# A minibinder against a DUF1456 family protein

The target is a DUF1456 family protein from Bacteroidota, or possibly one domain of it. Its site spans several helices and loops, where lysines, arginines and asparagines accompany a few hydrophobic side chains.

Target sequence: MDNNTILRQLRFIFDLSDDQMINIFKQADVEVTRAEISDWLKKENQEDFKPIRDKQLATFLNGFINKRRGKREGEQPKPEKSLNNNLIFKKLKIALNFRDTDMLEVFELADLKISKGEINNIFRNPKHPKFVTCKDQFLRNFLTGLQLKYKPESLDQ

Starting binder, 66 residues: MKFKVTLKELKEAIKKALKAGSYIILADFLIKKGLADASEEEIKNEAWLLYYARGEEAEDFVEDNQ

Folding the sequences together gives this model.
């Protein structure tokens, strides 16, 4: 699942305006322009489409954590230069303050029955014997479940 | 190379960081303990995630980094 699709879906799920997205980047100490937001939200086949890089998406997700959990004083973390689905999934879990039961509920909304153990394996250190790479379809199912949770009336619209 | 952090030590470090309002205290603790093959930048990012989870993931962190 590409970074721009993830960004567009988060905007839709949480009803984020352009100004709110600019503020999310600012929560991670980065200034972006409205034009940059607009270009990142375009689909790949549109004129002026701009790919959002891993570091930029990591910055947005860190800002999203700060917006939802409160920004603490002191040094902010350096955004990762490389993202994978496991880290994206972890940042979203933390931003939403989800427990294991919340995670299971979200996946069940997307018609995916998973166990607590399957979720925990995604969060493990990559060197752990039980580590599981979060595949694109798994992240898609999570985002679909979030959409069903936060926008139940609008999914078919 | 083993990561030598007990759950008790980690929870105490998290409490100290939360009381001080600084995830850097937790990052410094983890850097001193060493994570196998992890850079200081990676450790700092992990410390920040632990800090914002307010210790709720401490048990899984210890298990995942043994």
């Amino acid at each position: 699942m590409d970074n721009n699709t993830i960004l567009r879906q988060l905007r839709f799920i949480f009803d984020l305006s352009d100004d709110q997205m600019i503020n999310i980047f600012k929560q991670a100490d980065v200034e972006v322009t409205r034009a940059e937001i607009s270009d990142w939200l375009k689909k790949e086949n549109q004129e002026d489409f701009k790919p959002i890089r891993d570091k930029q998406l990591a910055t947005f997700l860190n800002g999203f954590i700060n917006k939802r959990r409160g920004k603490r004083e002191g040094e902010q973390p350096k955004p990762e230069k490389s993202l994978n689905n496991n880290l994206i999934f972890k940042k979203l879990k933390i931003a939403l303050n989800f427990r294991d039961t919340d995670m299971l509920e979200v996946f069940e909304l997307a018609d995916l029955k998973i166990s607590k153990g399957e979720i925990n394996n995604i969060f493990r250190n990559p060197k752990h014997p039980k580590f599981v790479t979060c595949k694109d379809q798994f992240l898609r199912n999570f985002l679909t479940g979030l959409q069903l949770k936060y926008k139940p009336e609008s999914l078919d619209q | 190379m083993k990561f030598k952090v007990t759950l008790k030590e980690l929870k105490e470090a998290i409490k100290k960081a939360l009381k001080a309002g600084s995830y850097i205290i937790l990052a410094d603790f983890l850097i001193k303990k060493g994570l196998a093959d992890a850079s200081e930048e990676e450790i700092k990012n992990e410390a920040w995630l632990l800090y914002y989870a307010r210790g709720e993931e401490a048990e899984d962190f210890v298990e995942d980094n043994q």

All structures and outcomes here are computed, and none has been confirmed by experiment. Each step modifies the best design so far, the incumbent, and is compared with it. Target residues are labelled as such; all others belong to the binder.

## Helix 3 and its flanks

Step 1 introduces p.Ile24Lys/p.Leu49Met, and the predicted effect is inconsequential. Met49 rests against target Lys90 and Ile94 as leucine does, suggesting that either aliphatic chain suits this patch. In helix 2, Lys24 gives up the isoleucine's contact with target Glu75 and forms no lasting salt bridge in return. The starting design stays.

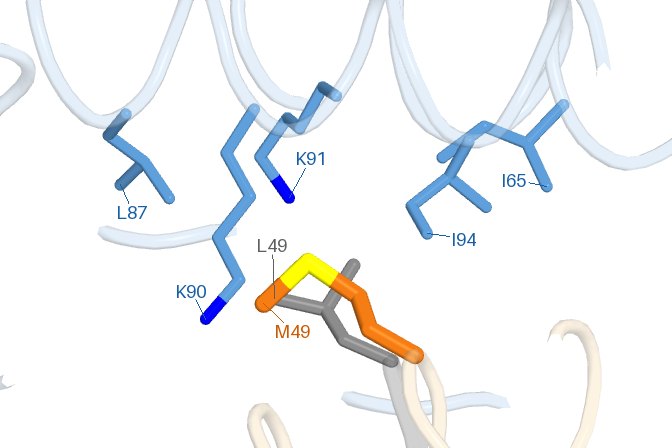
The p.Leu49Met substitution near target Lys90 and Ile94, with the old side chain gray, the new one orange and target residues blue. These views use one predicted model apiece and draw its polar contacts as dashes; the text counts only contacts that most of the models share.

If we introduce p.Tyr52His/p.Asn65Tyr in step 2, we can expect tighter binding. The smaller His52 retains packing against target Ile65 and hydrogen bonds to target Asn66 and Arg69, while releasing target Gly70 and Arg72. In helix 4, Tyr65 lies against target Asn125, replacing a hydrogen bond, and Asp64 bonds to that residue's backbone. Either substitution could be responsible, and both are carried forward.

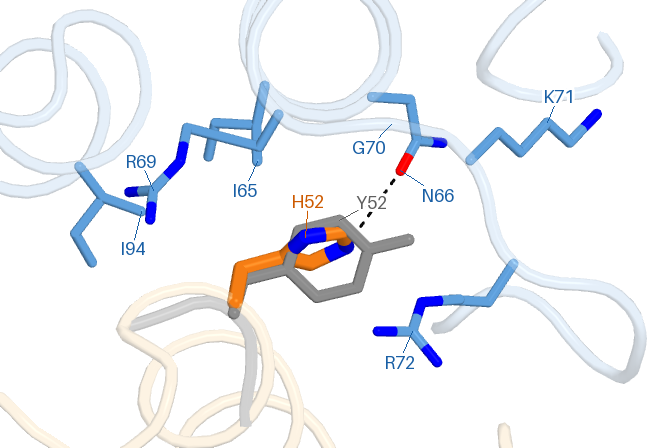
The p.Tyr52His substitution among target Ile65, Asn66, Arg69 and Arg72.

With p.Trp48Phe, step 3, the binder is predicted to grip the target better. Phe48 keeps the tryptophan's contacts with target Asn62, Ile65 and Pro77 and adds target Asn66, while His52 settles against target Arg69. A compact, nonpolar ring apparently fits here better than the larger indole. Phe48 joins the incumbent.

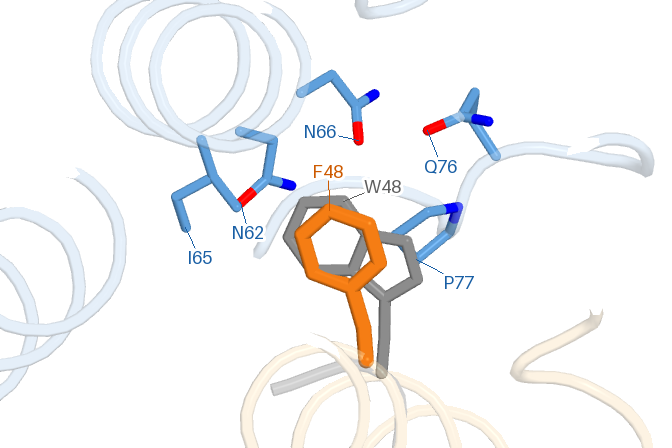
The p.Trp48Phe substitution beside target Asn62, Ile65, Asn66 and Pro77.

## Helix 4 and position 52

In step 4, p.Glu57Asp/p.Asp60Phe is predicted to enhance affinity over the incumbent. Asp60 has no stable partner, whereas Phe60 meets target Asn120, Phe123 and Arg124. The shorter Asp57 keeps the salt bridge to target Lys93 but loses that to target Lys90. Burial of the new ring is a plausible source of the gain, though it is not tested alone. Both are kept.

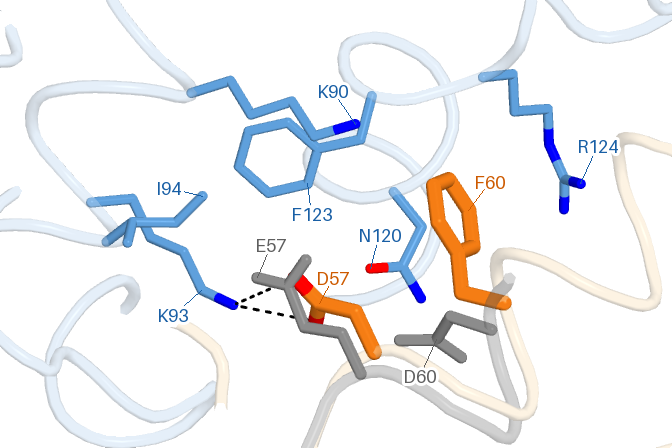
The p.Glu57Asp/p.Asp60Phe pair with target Lys90, Lys93, Asn120, Phe123 and Arg124.

The p.His52Phe/p.Phe60Gln variant of step 5 is expected to bind about as well as the incumbent. Phe52 exchanges the hydrogen bond to target Asn66 for contact with target Ile94. Gln60 makes the opposite trade, leaving target Phe123 and bonding to the backbone of target Asn120. The effects may each be small or may cancel, and neither substitution is adopted.

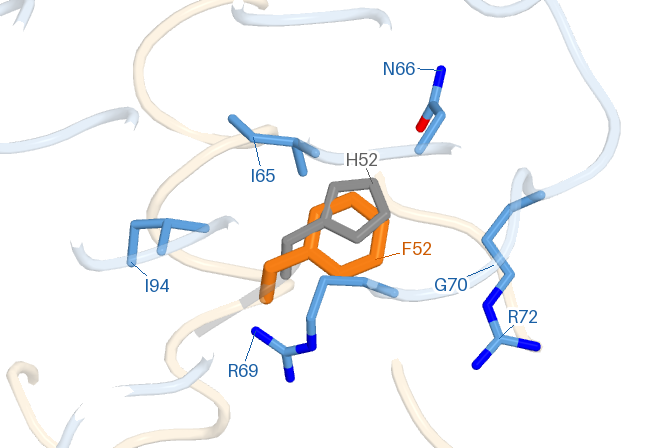
The p.His52Phe substitution near target Ile65, Asn66, Arg69 and Ile94.

In step 6, p.Gly21His/p.His52Leu sharply reduces predicted affinity. No reliable bound arrangement emerges, so there are no new contacts to interpret. Leucine cannot supply the histidine's side-chain hydrogen bond to target Asn66, and the loop at Gly21, which only grazes target Arg72 and Glu73, may need glycine's flexibility. Both ideas are conjecture; the incumbent stands.

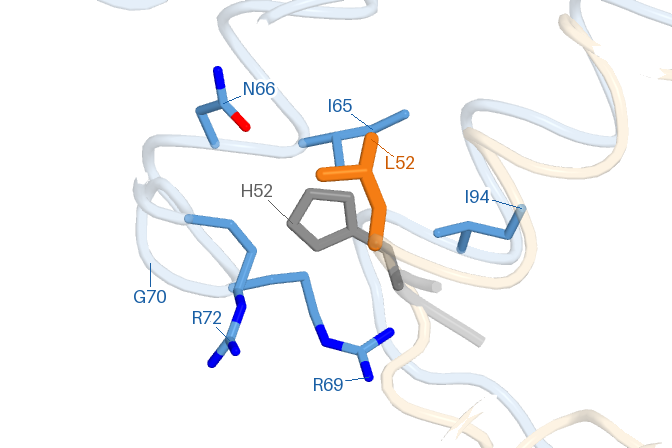
The p.His52Leu substitution with target Ile65, Asn66 and Arg69.

Step 7 brings p.Asp57Tyr/p.Tyr65Leu, and the computed verdict is detrimental. Tyr57 reaches target Phe123 at the cost of the salt bridge to target Lys93, and Leu65 fails to hold the tyrosine's contact with target Asn125. The added packing seems not to repay these losses, and the pair is dropped.

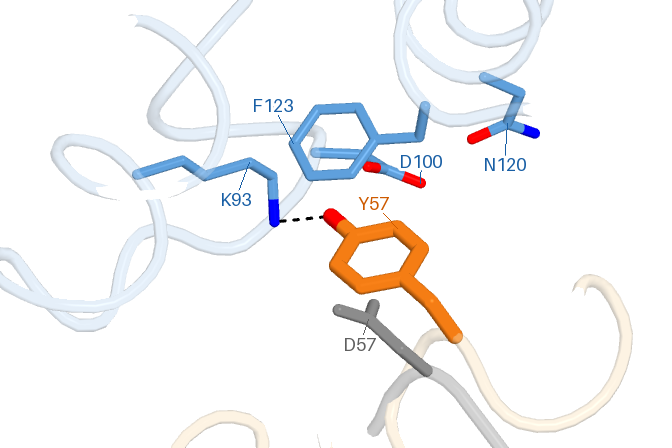
The p.Asp57Tyr substitution near target Lys93, Asp100 and Phe123.

## Along helix 3 and into the following loop

If we introduce p.Leu18Val/p.Phe48Trp in step 8, we can expect much looser binding. The restored tryptophan loses contact with target Asn66, the binder shifts on the site, and the salt bridge from Glu41 to target Lys78 breaks. This agrees with step 3, although Val18, which has no regular target partner, may contribute through the binder's fold. Neither is retained.

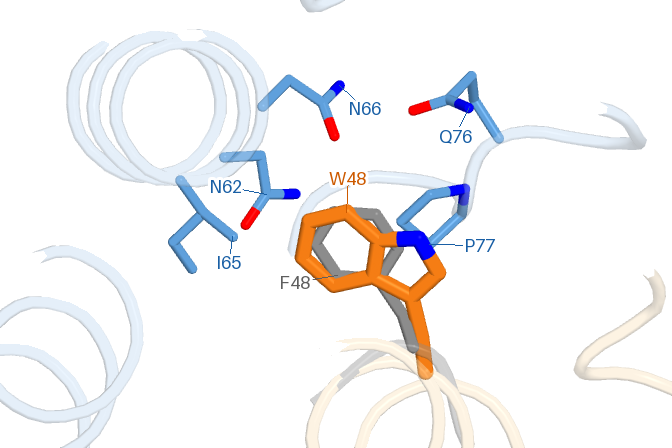
The p.Phe48Trp substitution beside target Asn62, Ile65, Asn66 and Pro77.

With p.Arg54Ser/p.Tyr65Ser, step 9, the modelled grip is far worse. Ser54 removes a positive charge close to target Arg69 and Arg72, but also a hydrogen bond to the backbone of target Arg69. Ser65 leaves target Asn125, and neighbouring Asp64 loses its hold on target Arg124 and Asn125. Any relief of repulsion appears to be outweighed, and the incumbent remains.

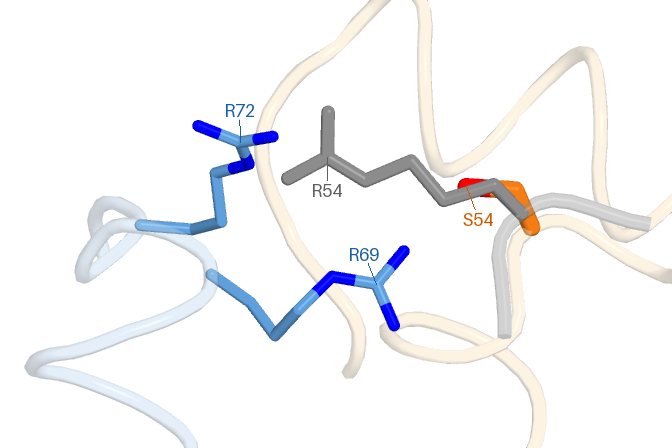
The p.Arg54Ser substitution near target Arg69 and Arg72.

In step 10, p.Ile25Lys/p.Glu41Asp is predicted to enhance affinity. Asp41 packs and pairs with target Lys78 just as glutamate does, and position 25 makes no lasting target contact in either form. Farther away, Asp64 gains hydrogen bonding to target Asn125 while Glu63 loses its salt bridge to target Arg124. The local contacts do not explain the improvement. Both substitutions enter the incumbent.

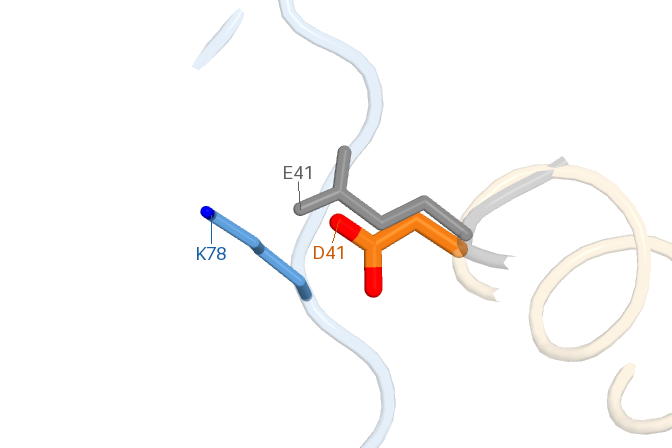
The p.Glu41Asp substitution beside target Lys78.

The p.Asn45Arg/p.Arg54Ala variant of step 11 is expected to bind less tightly than the incumbent. Arg45 preserves the asparagine's hydrogen bond to the backbone of target Lys78 and adds packing against that residue. Ala54 cannot bond to the backbone of target Arg69. That loss may account for the decline, as may a new positive charge beside a target lysine. The pair is set aside.

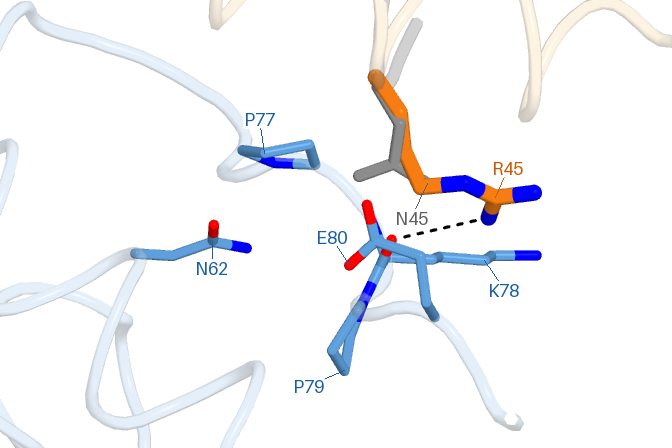
The p.Asn45Arg substitution along target Pro77, Lys78, Pro79 and Glu80.

In step 12, p.Asn45Trp/p.Glu46Tyr greatly reduces predicted affinity, and the binder can no longer be placed with confidence. In the incumbent, Asn45 bonds to the backbone of target Lys78 and Glu46 pairs with target Lys90. Bulky rings may crowd these polar contacts, and tyrosine lacks the charge for the salt bridge. Neither is kept.

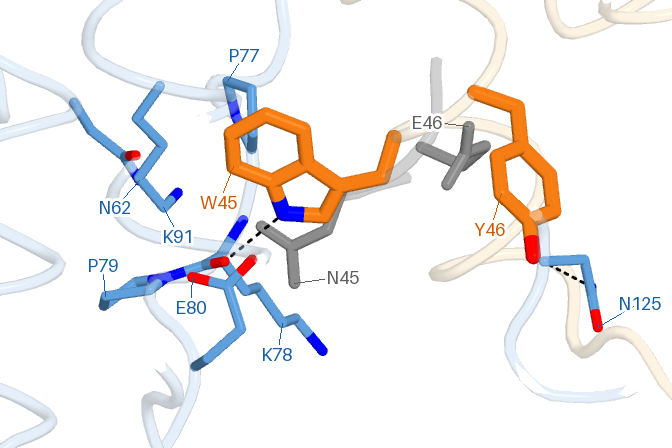
The p.Asn45Trp/p.Glu46Tyr pair with target Lys78, Glu80 and Lys91.

## Behind the contact surface

Step 13 makes p.Leu18Gln/p.Ala58Leu, and the computed verdict is beneficial. Neither position consistently touches the target before or after, so the effect is probably indirect, perhaps through the packing of the binder's helices. Arg54 moves its hydrogen bonding from target Arg69 to target Asn97, and His52 gains contact with target Ile94 while losing its bond to target Asn66. Both substitutions are carried forward.

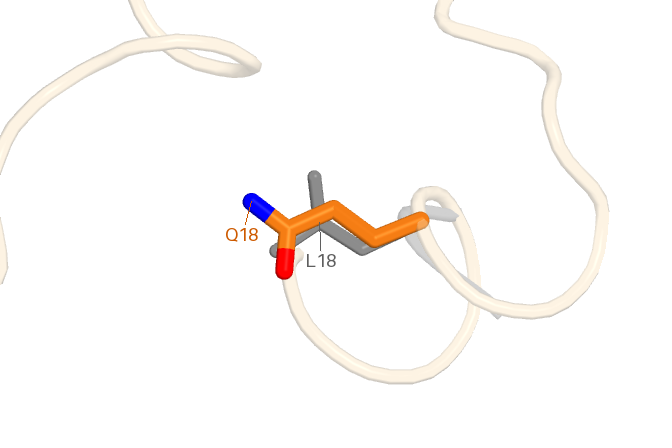
The p.Leu18Gln substitution, with no target residue close enough to draw.

## The ring positions of helices 3 and 4

If we introduce p.Phe48Tyr in step 14, the prediction is much looser binding. Tyr48 still lies against target Asn62, Ile65 and Pro77, and adds hydrogen bonds to target Asn66 and the backbone of target Asn62. Meanwhile Arg54 lets go of target Asn97. The hydroxyl may cost more in desolvation and fit than its bonds return, a reminder that extra hydrogen bonds need not improve an interface. Phe48 stays.

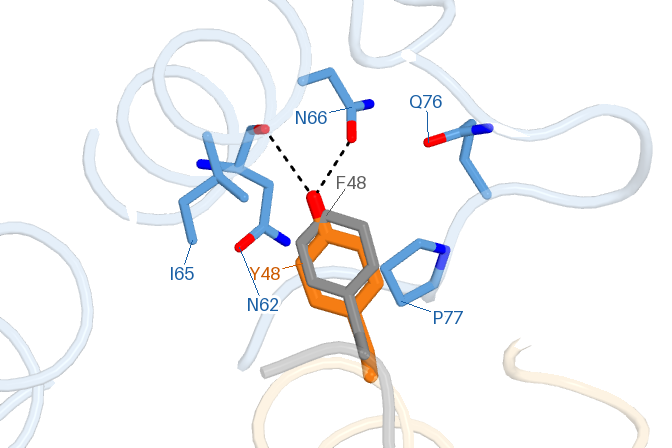
The p.Phe48Tyr substitution beside target Asn62, Ile65, Asn66 and Pro77.

With p.Phe48Val/p.His52Tyr, step 15, the binder is predicted to grip far worse. It shifts on the target, with Val48 against target Pro77 and Glu80, and Tyr52 taking over the patch at target Asn62, Ile65 and Pro77. Asn45 and Arg54 lose their bonds to the target backbone. Valine may be too small to hold the helix in register, though tyrosine could also drive the move. Both are discarded.

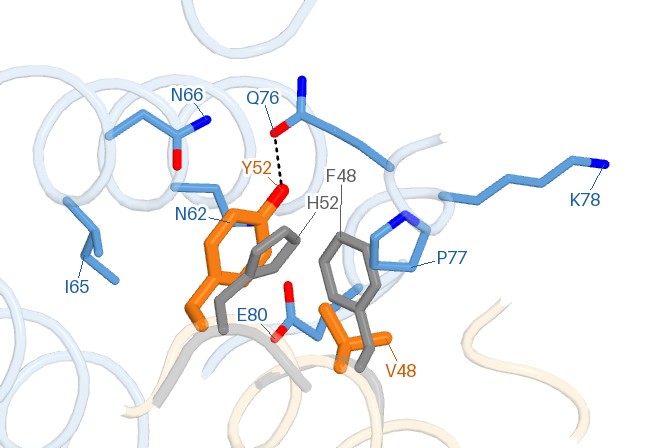
The p.Phe48Val/p.His52Tyr pair near target Asn62, Ile65, Pro77 and Glu80, with the old binder laid onto the new pose.

In step 16, p.Asp41Glu/p.His52Gln is predicted to reduce affinity severely. Glu41 still touches target Lys78 but forms no salt bridge. Gln52 gains hydrogen bonds to target Asn66 and Gly70 while surrendering packing against target Arg69 and Ile94, and Arg54 again leaves target Asn97. Polar bonds seem a poor exchange for the lost packing and charge pairing. The incumbent is unchanged.

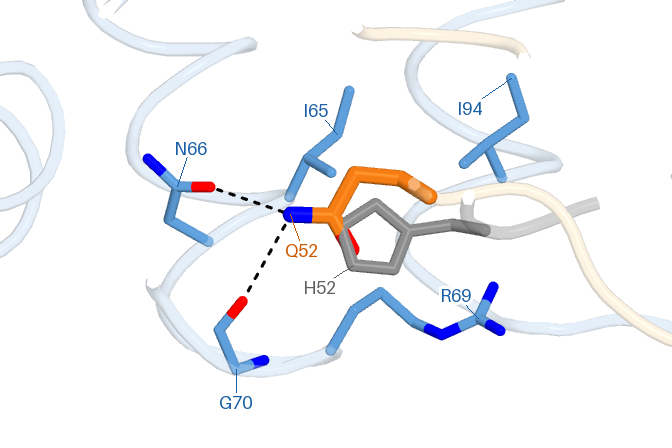
The p.His52Gln substitution among target Ile65, Asn66, Arg69, Gly70 and Ile94.

In step 17, p.Arg54Phe/p.Phe60Tyr greatly reduces predicted affinity. Phe54 merely brushes target Arg69 and Arg99 and forfeits the arginine's bonds to target Asn97. Tyr60 bonds to target Asn120 but withdraws from target Phe123 and Arg124. Either loss could underlie the result, and neither substitution is adopted.

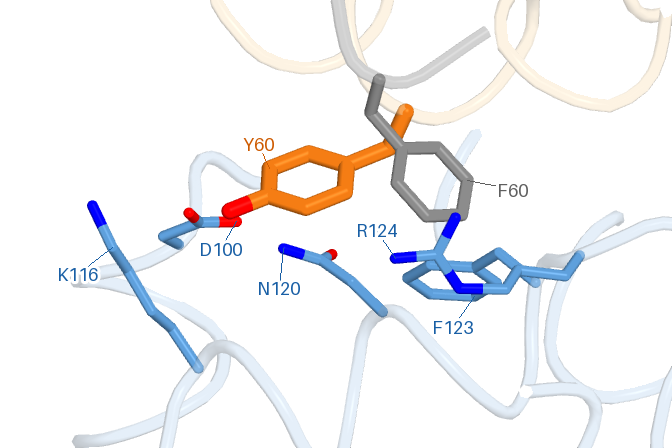
The p.Phe60Tyr substitution near target Asn120, Phe123 and Arg124.

## The interface as a whole

The best design is the incumbent from step 13, which has a confidently modelled interface and is predicted to bind far better than the start. It carries p.Leu18Gln/p.Ile25Lys/p.Glu41Asp/p.Trp48Phe/p.Tyr52His/p.Glu57Asp/p.Ala58Leu/p.Asp60Phe/p.Asn65Tyr.

Final sequence: MKFKVTLKELKEAIKKAQKAGSYIKLADFLIKKGLADASEDEIKNEAFLLYHARGEDLEFFVEDYQ

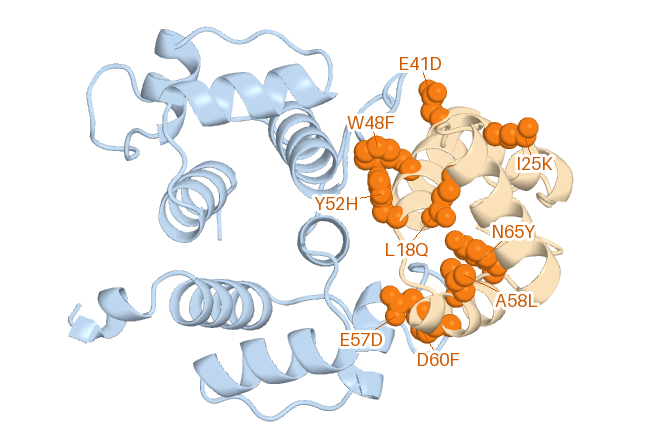
The final complex, with the target pale blue, the binder pale orange and side chains that differ from the start as orange spheres.

The predictions favor an interface carried by helices 3 and 4. The clearest preference is for phenylalanine at 48, against target Asn62, Ile65, Asn66 and Pro77, where single substitutions place it above both tryptophan and tyrosine.

Other preferences rest on paired substitutions and are less certain. They point to a compact ring at 52, histidine or perhaps phenylalanine, against target Ile65 and Arg69, and to phenylalanine at 60 beside target Phe123. Acidic residues at 41, 46 and 57 complement target Lys78, Lys90 and Lys93, while Asn45 and Arg54 bond to the target backbone. Tyrosine is favored at 65, although it has no steady contact in the final model, and positions off the contact surface also merit attention.

The predictions discourage enlarging, shrinking or hydroxylating the ring at 48, placing leucine or glutamine at 52, and putting bulky aromatics at 45 and 46 together. They also caution against removing Arg54 merely because it sits near target arginines: every variant that replaces it fares worse.